# Reshaping a minibinder for a nitrobindin-like protein

The binder covered a sheet of β-strands on the ferric nitrobindin-like protein of *Beutenbergia cavernae*. Methionines and a valine formed a hydrophobic patch there, beside a cluster of serines, with charged residues around the rim.

Target sequence: MTFAIPDDLAPEVYPLAWLLGRWRGPGFLAYPDIPERPVVVETEFTHDGGPYLAYASTTWLLDGELAGLDRPFDPEALAAGQLWAAESGYWRPVVGGPRRSAFGVVQEGSDTRTEPGGAEPDPAGRRAPSTEVEVLLAEPSGHVSVFVGSVRGPRIDLATDLVARTSTAAEVTAATRMYGLVQGDLMWATDLAAFGHEMQSYSSGRLARMA

Starting binder: MDEDRFLAELFEIGREFSESPGSRRIRQLFLSVLLRAYLKGKNFSEEEREEIFRRLREKFREASERSSPEERFRVLYELKEGFENDEQDLDFL

Predicted structure:
Amino acid sequence: MTFAIPDDLAPEVYPLAWLLGRWRGPGFLAYPDIPERPVVVETEFTHDGGPYLAYASTTWLLDGELAGLDRPFDPEALAAGQLWAAESGYWRPVVGGPRRSAFGVVQEGSDTRTEPGGAEPDPAGRRAPSTEVEVLLAEPSGHVSVFVGSVRGPRIDLATDLVARTSTAAEVTAATRMYGLVQGDLMWATDLAAFGHEMQSYSSGRLARMA
Amino acid sequence: MDEDRFLAELFEIGREFSESPGSRRIRQLFLSVLLRAYLKGKNFSEEEREEIFRRLREKFREASERSSPEERFRVLYELKEGFENDEQDLDFL
Repeated sequence: MTFAIPDDLAPEVYPLAWLLGRWRGPGFLAYPDIPERPVVVETEFTHDGGPYLAYASTTWLLDGELAGLDRPFDPEALAAGQLWAAESGYWRPVVGGPRRSAFGVVQEGSDTRTEPGGAEPDPAGRRAPSTEVEVLLAEPSGHVSVFVGSVRGPRIDLATDLVARTSTAAEVTAATRMYGLVQGDLMWATDLAAFGHEMQSYSSGRLARMA
Repeated sequence: MDEDRFLAELFEIGREFSESPGSRRIRQLFLSVLLRAYLKGKNFSEEEREEIFRRLREKFREASERSSPEERFRVLYELKEGFENDEQDLDFL
């Protein structure tokens, strides 16, 4: 499947453009006192032309068994059972200079001075430019979170800067996330610090792009 | 083609690990390690990729020999951290 950047996409989000669209696929979760469970996840990134992406993701316990995350798998055939988690919010790139105002997003032109000669060879991708990213999430479980991190090519790393929760929400204090493209699929991994436990692995999965 | 074989071998290593005793609780940690190893190594030479395989198998074997779930988790978590740091394990680049 071929992805093309929409004509009306804000240049600030070009480093994240490969996320656009609907994604669905299997995963696993486990944590202290939570036995391993297979899940199915559906995630969507959309845009309205502003310098951010709108994001929503829902996780269900899989109704069925899951052997692993290697292909082939059919994302449409994964049967969603009990709802486990949901979240939505915005992914916003941080671009240099005064374009980021204290009151929100400033839409000035792109900063083309950073790479004036075009792409240089970087066979390992170790010197690829990175873009700082902020992610704002709200969860029906009673959490509101701010993640900070970066995108570099097909890899995104995020960690919480703040987790706020209501008095009835579960005791989650911090999380990290990694996303990456694996043969055109979006793989992810989440570490979680919760319930008095230190940061440790919580969930991971592999999402196929949906038509 | 090299990336496809690289990823396939990473999954095979994971299957080998999942069949060992005491591995049931930590599959998502392995998948996290797999994702990191793939993204780090997909542009490496074949020799460098083989070194990744060797190190993964060595660490998975070490983890499978632990009797304590906490020790198994710690060994694999250290491996995961190694793949987050460009300055470790791959200085043969």

All structures and outcomes came from computation, and none was measured experimentally. Target residues are identified as such below; all others belong to the binder.

## The helices facing the sheet

The first variant put alanine in place of Leu31, phenylalanine in place of Arg36 and glutamate in place of Tyr77. On helix 2, Leu31 had touched target Phe28 and Leu69, while Arg36 lay against target Met178, near Arg155. On helix 4, Tyr77 had hydrogen-bonded to target Asp191.

It scored above the start and became the working design. Phe36 kept the methionine contact, Ala31 only grazed the target, and Glu77 had no lasting partner. Relief of repulsion between the arginines may have helped, though no substitution was tested alone.

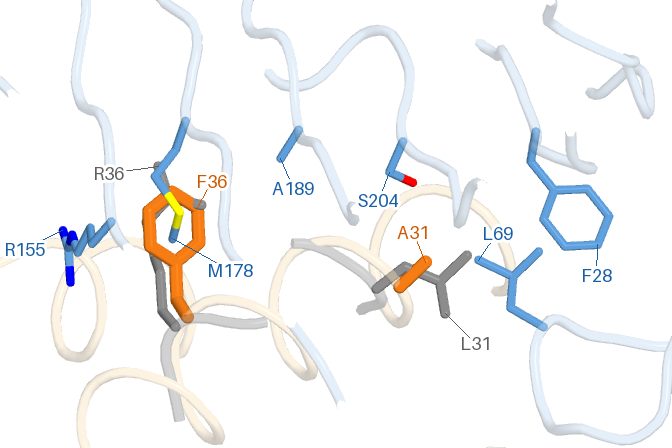
Alanine in place of Leu31 and phenylalanine in place of Arg36, with old side chains gray, new ones orange, and target residues including Phe28, Arg155 and Met178 blue. Here and below, any dashes link polar atoms that lie close in one sampled model; some don't hold up in repeat predictions, and the text doesn't count them.

Next came asparagine in place of Asp4, on helix 1, and tyrosine in place of Lys80, on helix 4. Asp4 had hydrogen-bonded to target Gln183, and Lys80 had formed a salt bridge with target Asp191. This variant scored far below the working design and could not be placed reliably on the target. Either polar link may have helped anchor the binder.

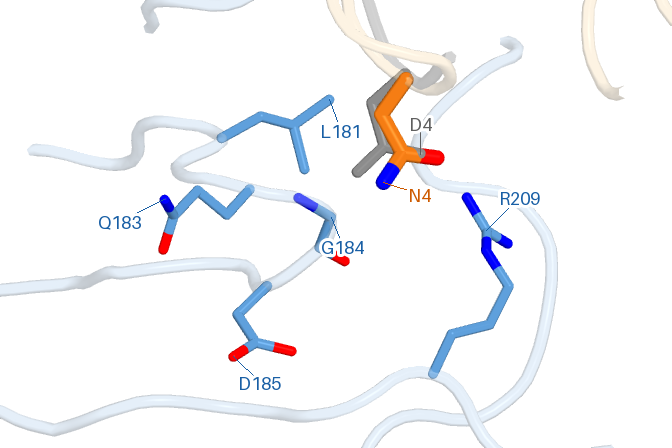
Asparagine in place of Asp4 near target Gln183, with the old binder overlaid on the new pose.

Another variant combined tyrosine in place of Gln28, leucine in place of Ala31 and glycine in place of Asp86. Gln28, on helix 2, had hydrogen-bonded to target Ser201 and Ser204, Ala31 had made little contact, and the loop residue Asp86 had paired with target Arg152 and Arg155. The result fell far below the working design. No dependable pose emerged to show which change was responsible.

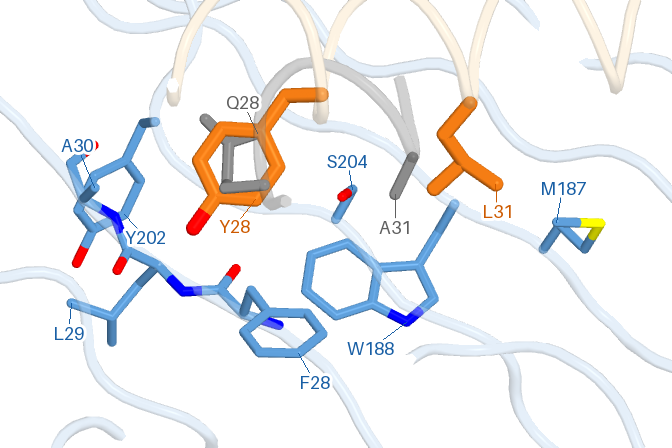
Tyrosine in place of Gln28 and leucine in place of Ala31, near target Phe28, Met187 and Ser204.

Glutamate in place of Phe11, on helix 1, was paired with methionine in place of Leu34, on helix 2. Phe11 had rested against target Leu69 and Asp70, and Leu34 against target Met187.

The pair scored slightly above the working design, and both were carried forward. Met34 kept its predecessor's contact, while Glu11 formed a salt bridge with target Arg206. Repulsion from nearby target Asp70 may have limited the gain.

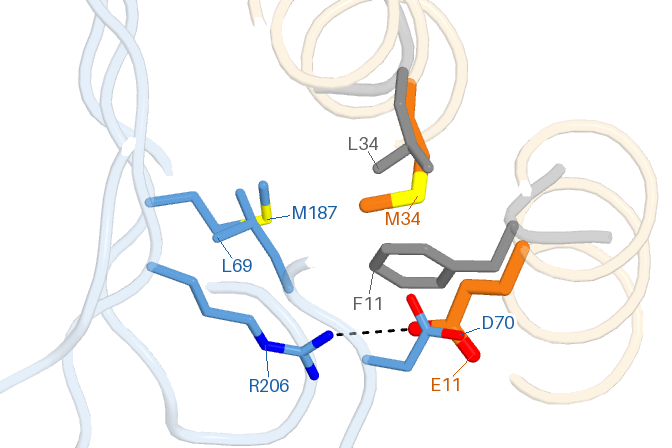
Glutamate in place of Phe11 and methionine in place of Leu34, with target Asp70, Met187 and Arg206.

## The serine cluster and the surrounding rim

Tyrosine in place of Gln28 returned, now with leucine in place of Lys42. The glutamine had bonded to the target's serines, and the lysine, farther along helix 2, had touched target Pro154. This combination scored below the working design. Tyr28 lay across the serine cluster, but its hydrogen bonds all involved backbone atoms, and Leu42 scarcely reached the proline. Perhaps the ring could not replace glutamine's amide, which both donates and accepts hydrogen bonds.

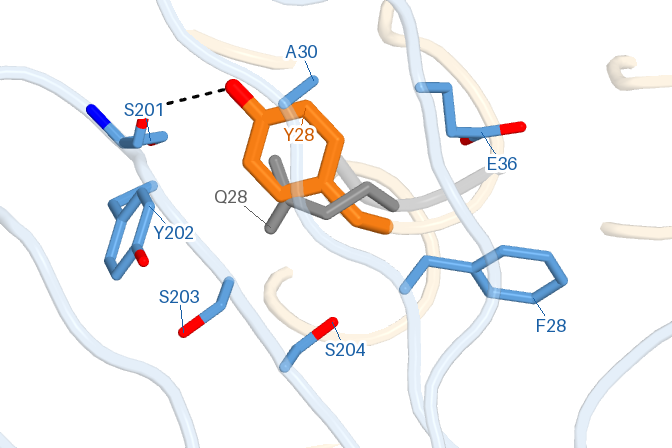
Tyrosine in place of Gln28, beside target Phe28, Ser201 and Ser204.

The next variant carried isoleucine in place of Arg27, lysine in place of Asn43 and arginine in place of Glu84. On helix 2, Arg27 had touched target Phe28 and bonded to the backbone of target Leu66, while Asn43 brushed target Arg127. Glu84, on helix 4, had sat near the like-charged target Asp191.

The score came in below the working design's. Arg84 gained a salt bridge to that aspartate, but Ile27 lost the backbone bond and Lys43 brought positive charge near target Arg127. Costs elsewhere apparently outweighed the new pairing.

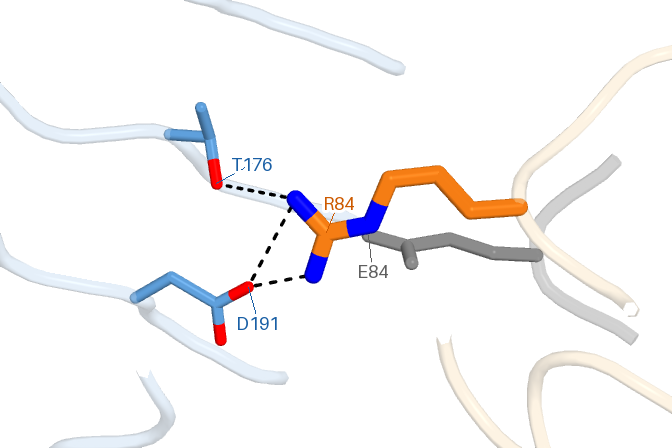
Arginine in place of Glu84, with target Thr176 and Asp191.

Phenylalanine in place of Gln28 came with leucine in place of Ser32. Both original residues had faced the target's serines, Gln28 bonding to them and Ser32 making only light contact. The variant scored far below the working design. Both replacements touched target Ser204, but the hydrogen bonds from position 28 vanished, suggesting that hydrophobic bulk suited this polar spot poorly.

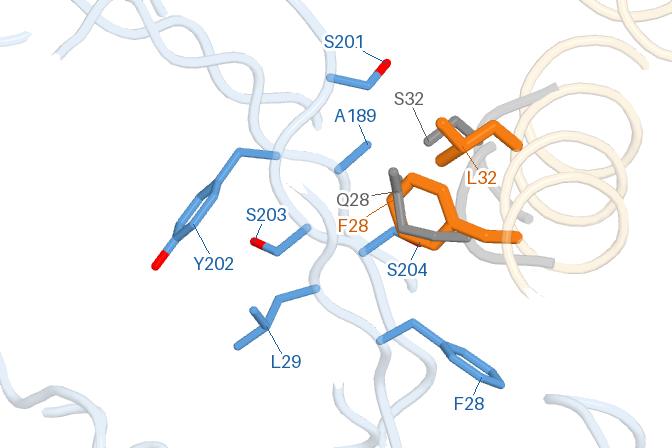
Phenylalanine in place of Gln28 and leucine in place of Ser32, near target Ala189, Ser203 and Ser204.

Lysine in place of Asn43 and arginine in place of Glu84 reappeared alongside glycine in place of Arg24, a loop residue that had bonded to target Glu36 and Glu65. This variant scored about level with the working design and was not kept. Gly24 lost those bonds, and Arg84 again paired with target Asp191. The tie hinted that Ile27 had been the liability when the two shared substitutions first appeared.

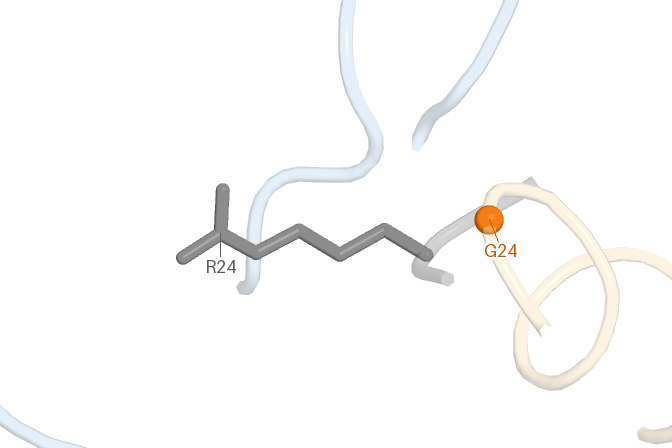
Glycine in place of Arg24, with the old binder overlaid on the new pose and no target residue near enough to draw.

Asparagine in place of Glu11 was then combined with valine in place of Arg27. The old residues had bonded to target Arg206 and the backbone of target Leu66, respectively. Together the substitutions scored below the working design. Both bonds disappeared, although Val27 still touched target Phe28. The missing salt bridge or valine's low preference for helices could have been responsible.

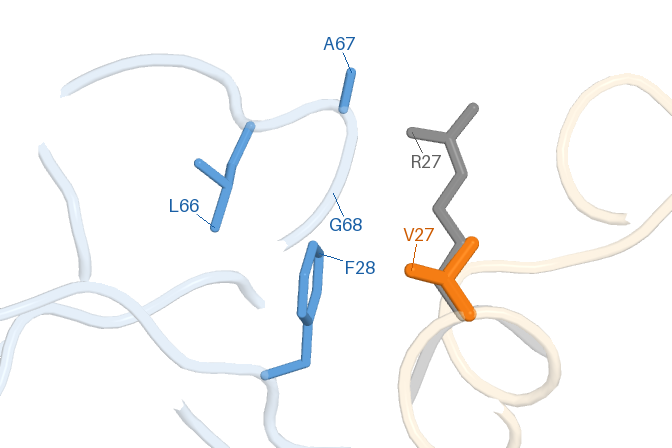
Valine in place of Arg27, near target Phe28 and Leu66.

Within helix 2, one variant put phenylalanine in place of Gln28, isoleucine in place of Ser32 and phenylalanine in place of Leu39. The first two had faced the serine cluster, while Leu39 had nestled against target Arg155, Met178 and Gly180. It scored far below the working design, with no trustworthy pose. Three larger side chains may have crowded the helix off the sheet.

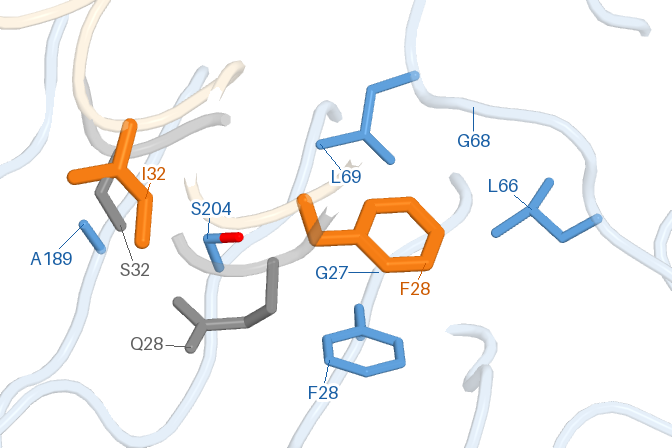
Phenylalanine in place of Gln28 and isoleucine in place of Ser32, with target Phe28, Ala189 and Ser204.

## The methionine patch and nearby arginines

Serine in place of Arg27 accompanied isoleucine in place of Phe36. Arg27 had contacted target Phe28 and Leu66, and Phe36 had covered target Met178 and Ala189. The score roughly matched that of the working design, which was retained. Ile36 still touched the methionine, and Ser27 the phenylalanine. Serine also lacked the bond to target Leu66, so losing that bond seemed insufficient to explain the earlier results at position 27.

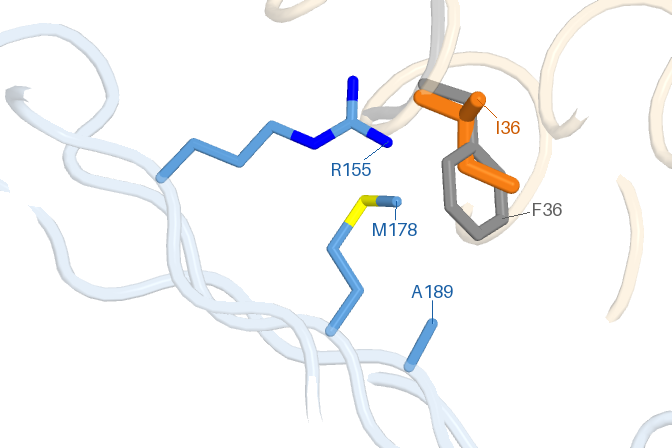
Isoleucine in place of Phe36, with target Arg155, Met178 and Ala189.

Over the same patch, tryptophan in place of Phe36 was tried with asparagine in place of Asp86, which had no stable target contact in this working design. The pair scored below it. Trp36 touched target Arg155 and Met178, and Asn86 remained unengaged. These contacts did not clearly explain the drop.

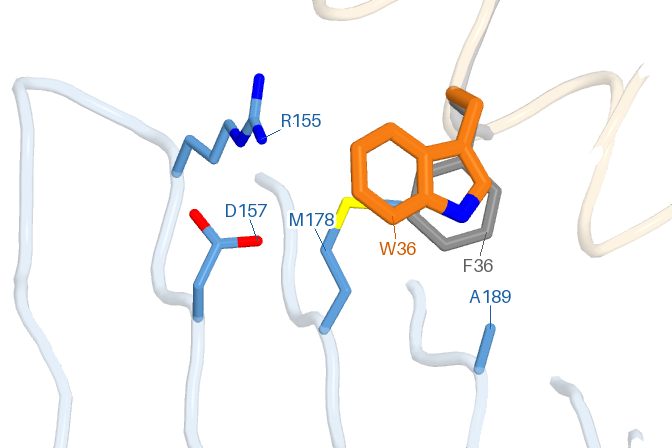
Tryptophan in place of Phe36, beside target Arg155 and Met178.

Methionine in place of Phe36 came with phenylalanine in place of Tyr38, also on helix 2. Phe36 had lain on target Met178 and Ala189, and Tyr38 on target Val182.

Scoring above the working design, this variant replaced it. Met36 touched target Met178, Phe38 kept the valine contact, and Asp86 gained a salt bridge to target Arg152. A flexible methionine and a ring without a hydroxyl may have fitted the hydrophobic surface better, though their effects were not separated.

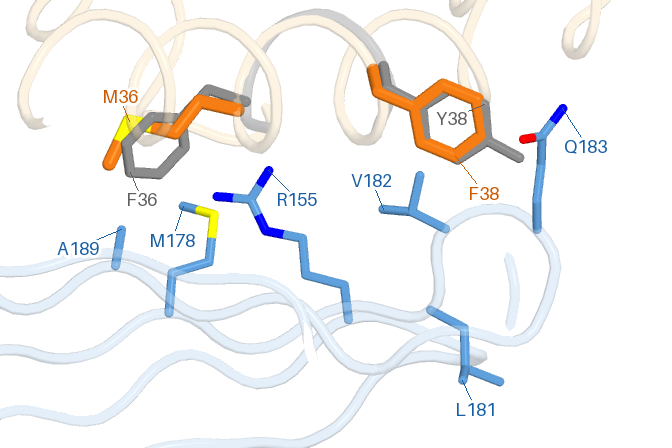
Methionine in place of Phe36 and phenylalanine in place of Tyr38, with target Met178 and Val182.

Glutamine in place of Leu35 was paired with tyrosine in place of Asp86. Leu35, midway along helix 2, had sat among target Met178, Gly180, Met187 and Trp188, and Asp86 now bridged to target Arg127, Arg152 and Arg155. The variant landed far below the working design, and its pose was uncertain. A polar amide on the hydrophobic patch and the loss of a complementary charge were both plausible causes.

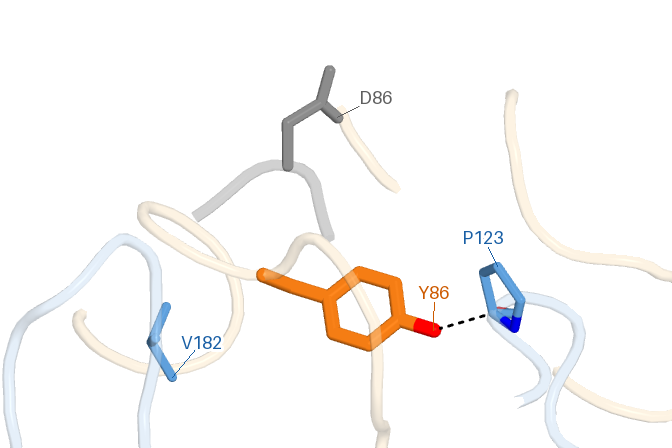
Tyrosine in place of Asp86, with target Pro123 and Val182 and the old binder overlaid on the new pose.

Isoleucine in place of Arg27 was also tested with glycine in place of Asp86. The arginine had contacted target Phe28 and Leu66, and the aspartate the target's arginine cluster. This scored far below the working design and yielded no reliable placement. A β-branched residue in the helix, the missing negative charge or a looser loop might each have contributed.

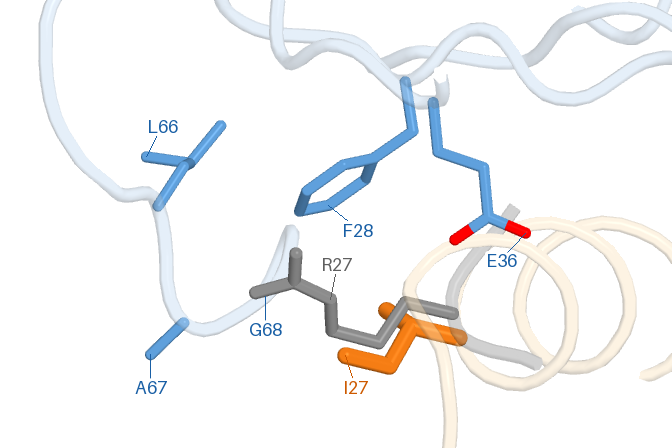
Isoleucine in place of Arg27, near target Phe28, Glu36 and Leu66.

## The whole interface

The best design carried Glu11, Ala31, Met34, Met36, Phe38 and Glu77. It scored far above the start, and its interface was predicted with confidence.

Its sequence: MDEDRFLAELEEIGREFSESPGSRRIRQLFASVMLMAFLKGKNFSEEEREEIFRRLREKFREASERSSPEERFRVLEELKEGFENDEQDLDFL

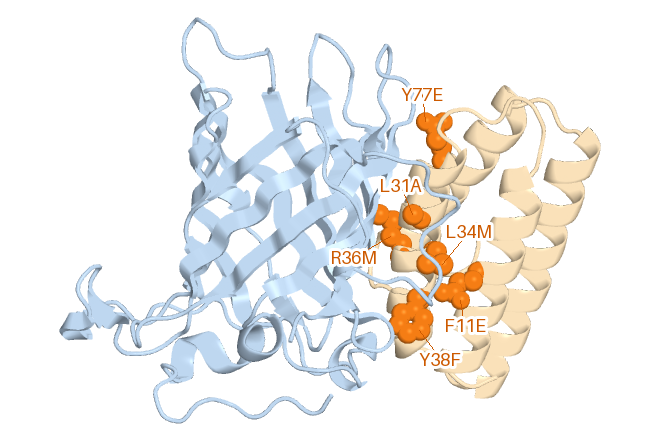
The final complex, with the target pale blue, the binder pale orange and side chains that differ from the start as orange spheres.

The predictions favored a hydrophobic face on helix 2, with Met34, Leu35, Met36, Phe38 and Leu39 covering target Met178, Val182 and Met187, and a hydrogen-bonding Gln28 at the serine cluster. Around this core, they favored complementary polar residues: Asp4 for target Gln183, Glu11 for target Arg206, Arg15 for target Asp70, Lys80 for target Asp191 and Asp86 for the target's arginines.

They disfavored variants with aromatic rings at binder position 28, β-branched residues at 27, bulk at 32, glutamine at 35, tryptophan at 36, or no charge at 4, 80 or 86. Because substitutions always came in groups, each preference remained an inference, best supported where it recurred, as at positions 27, 28 and 86.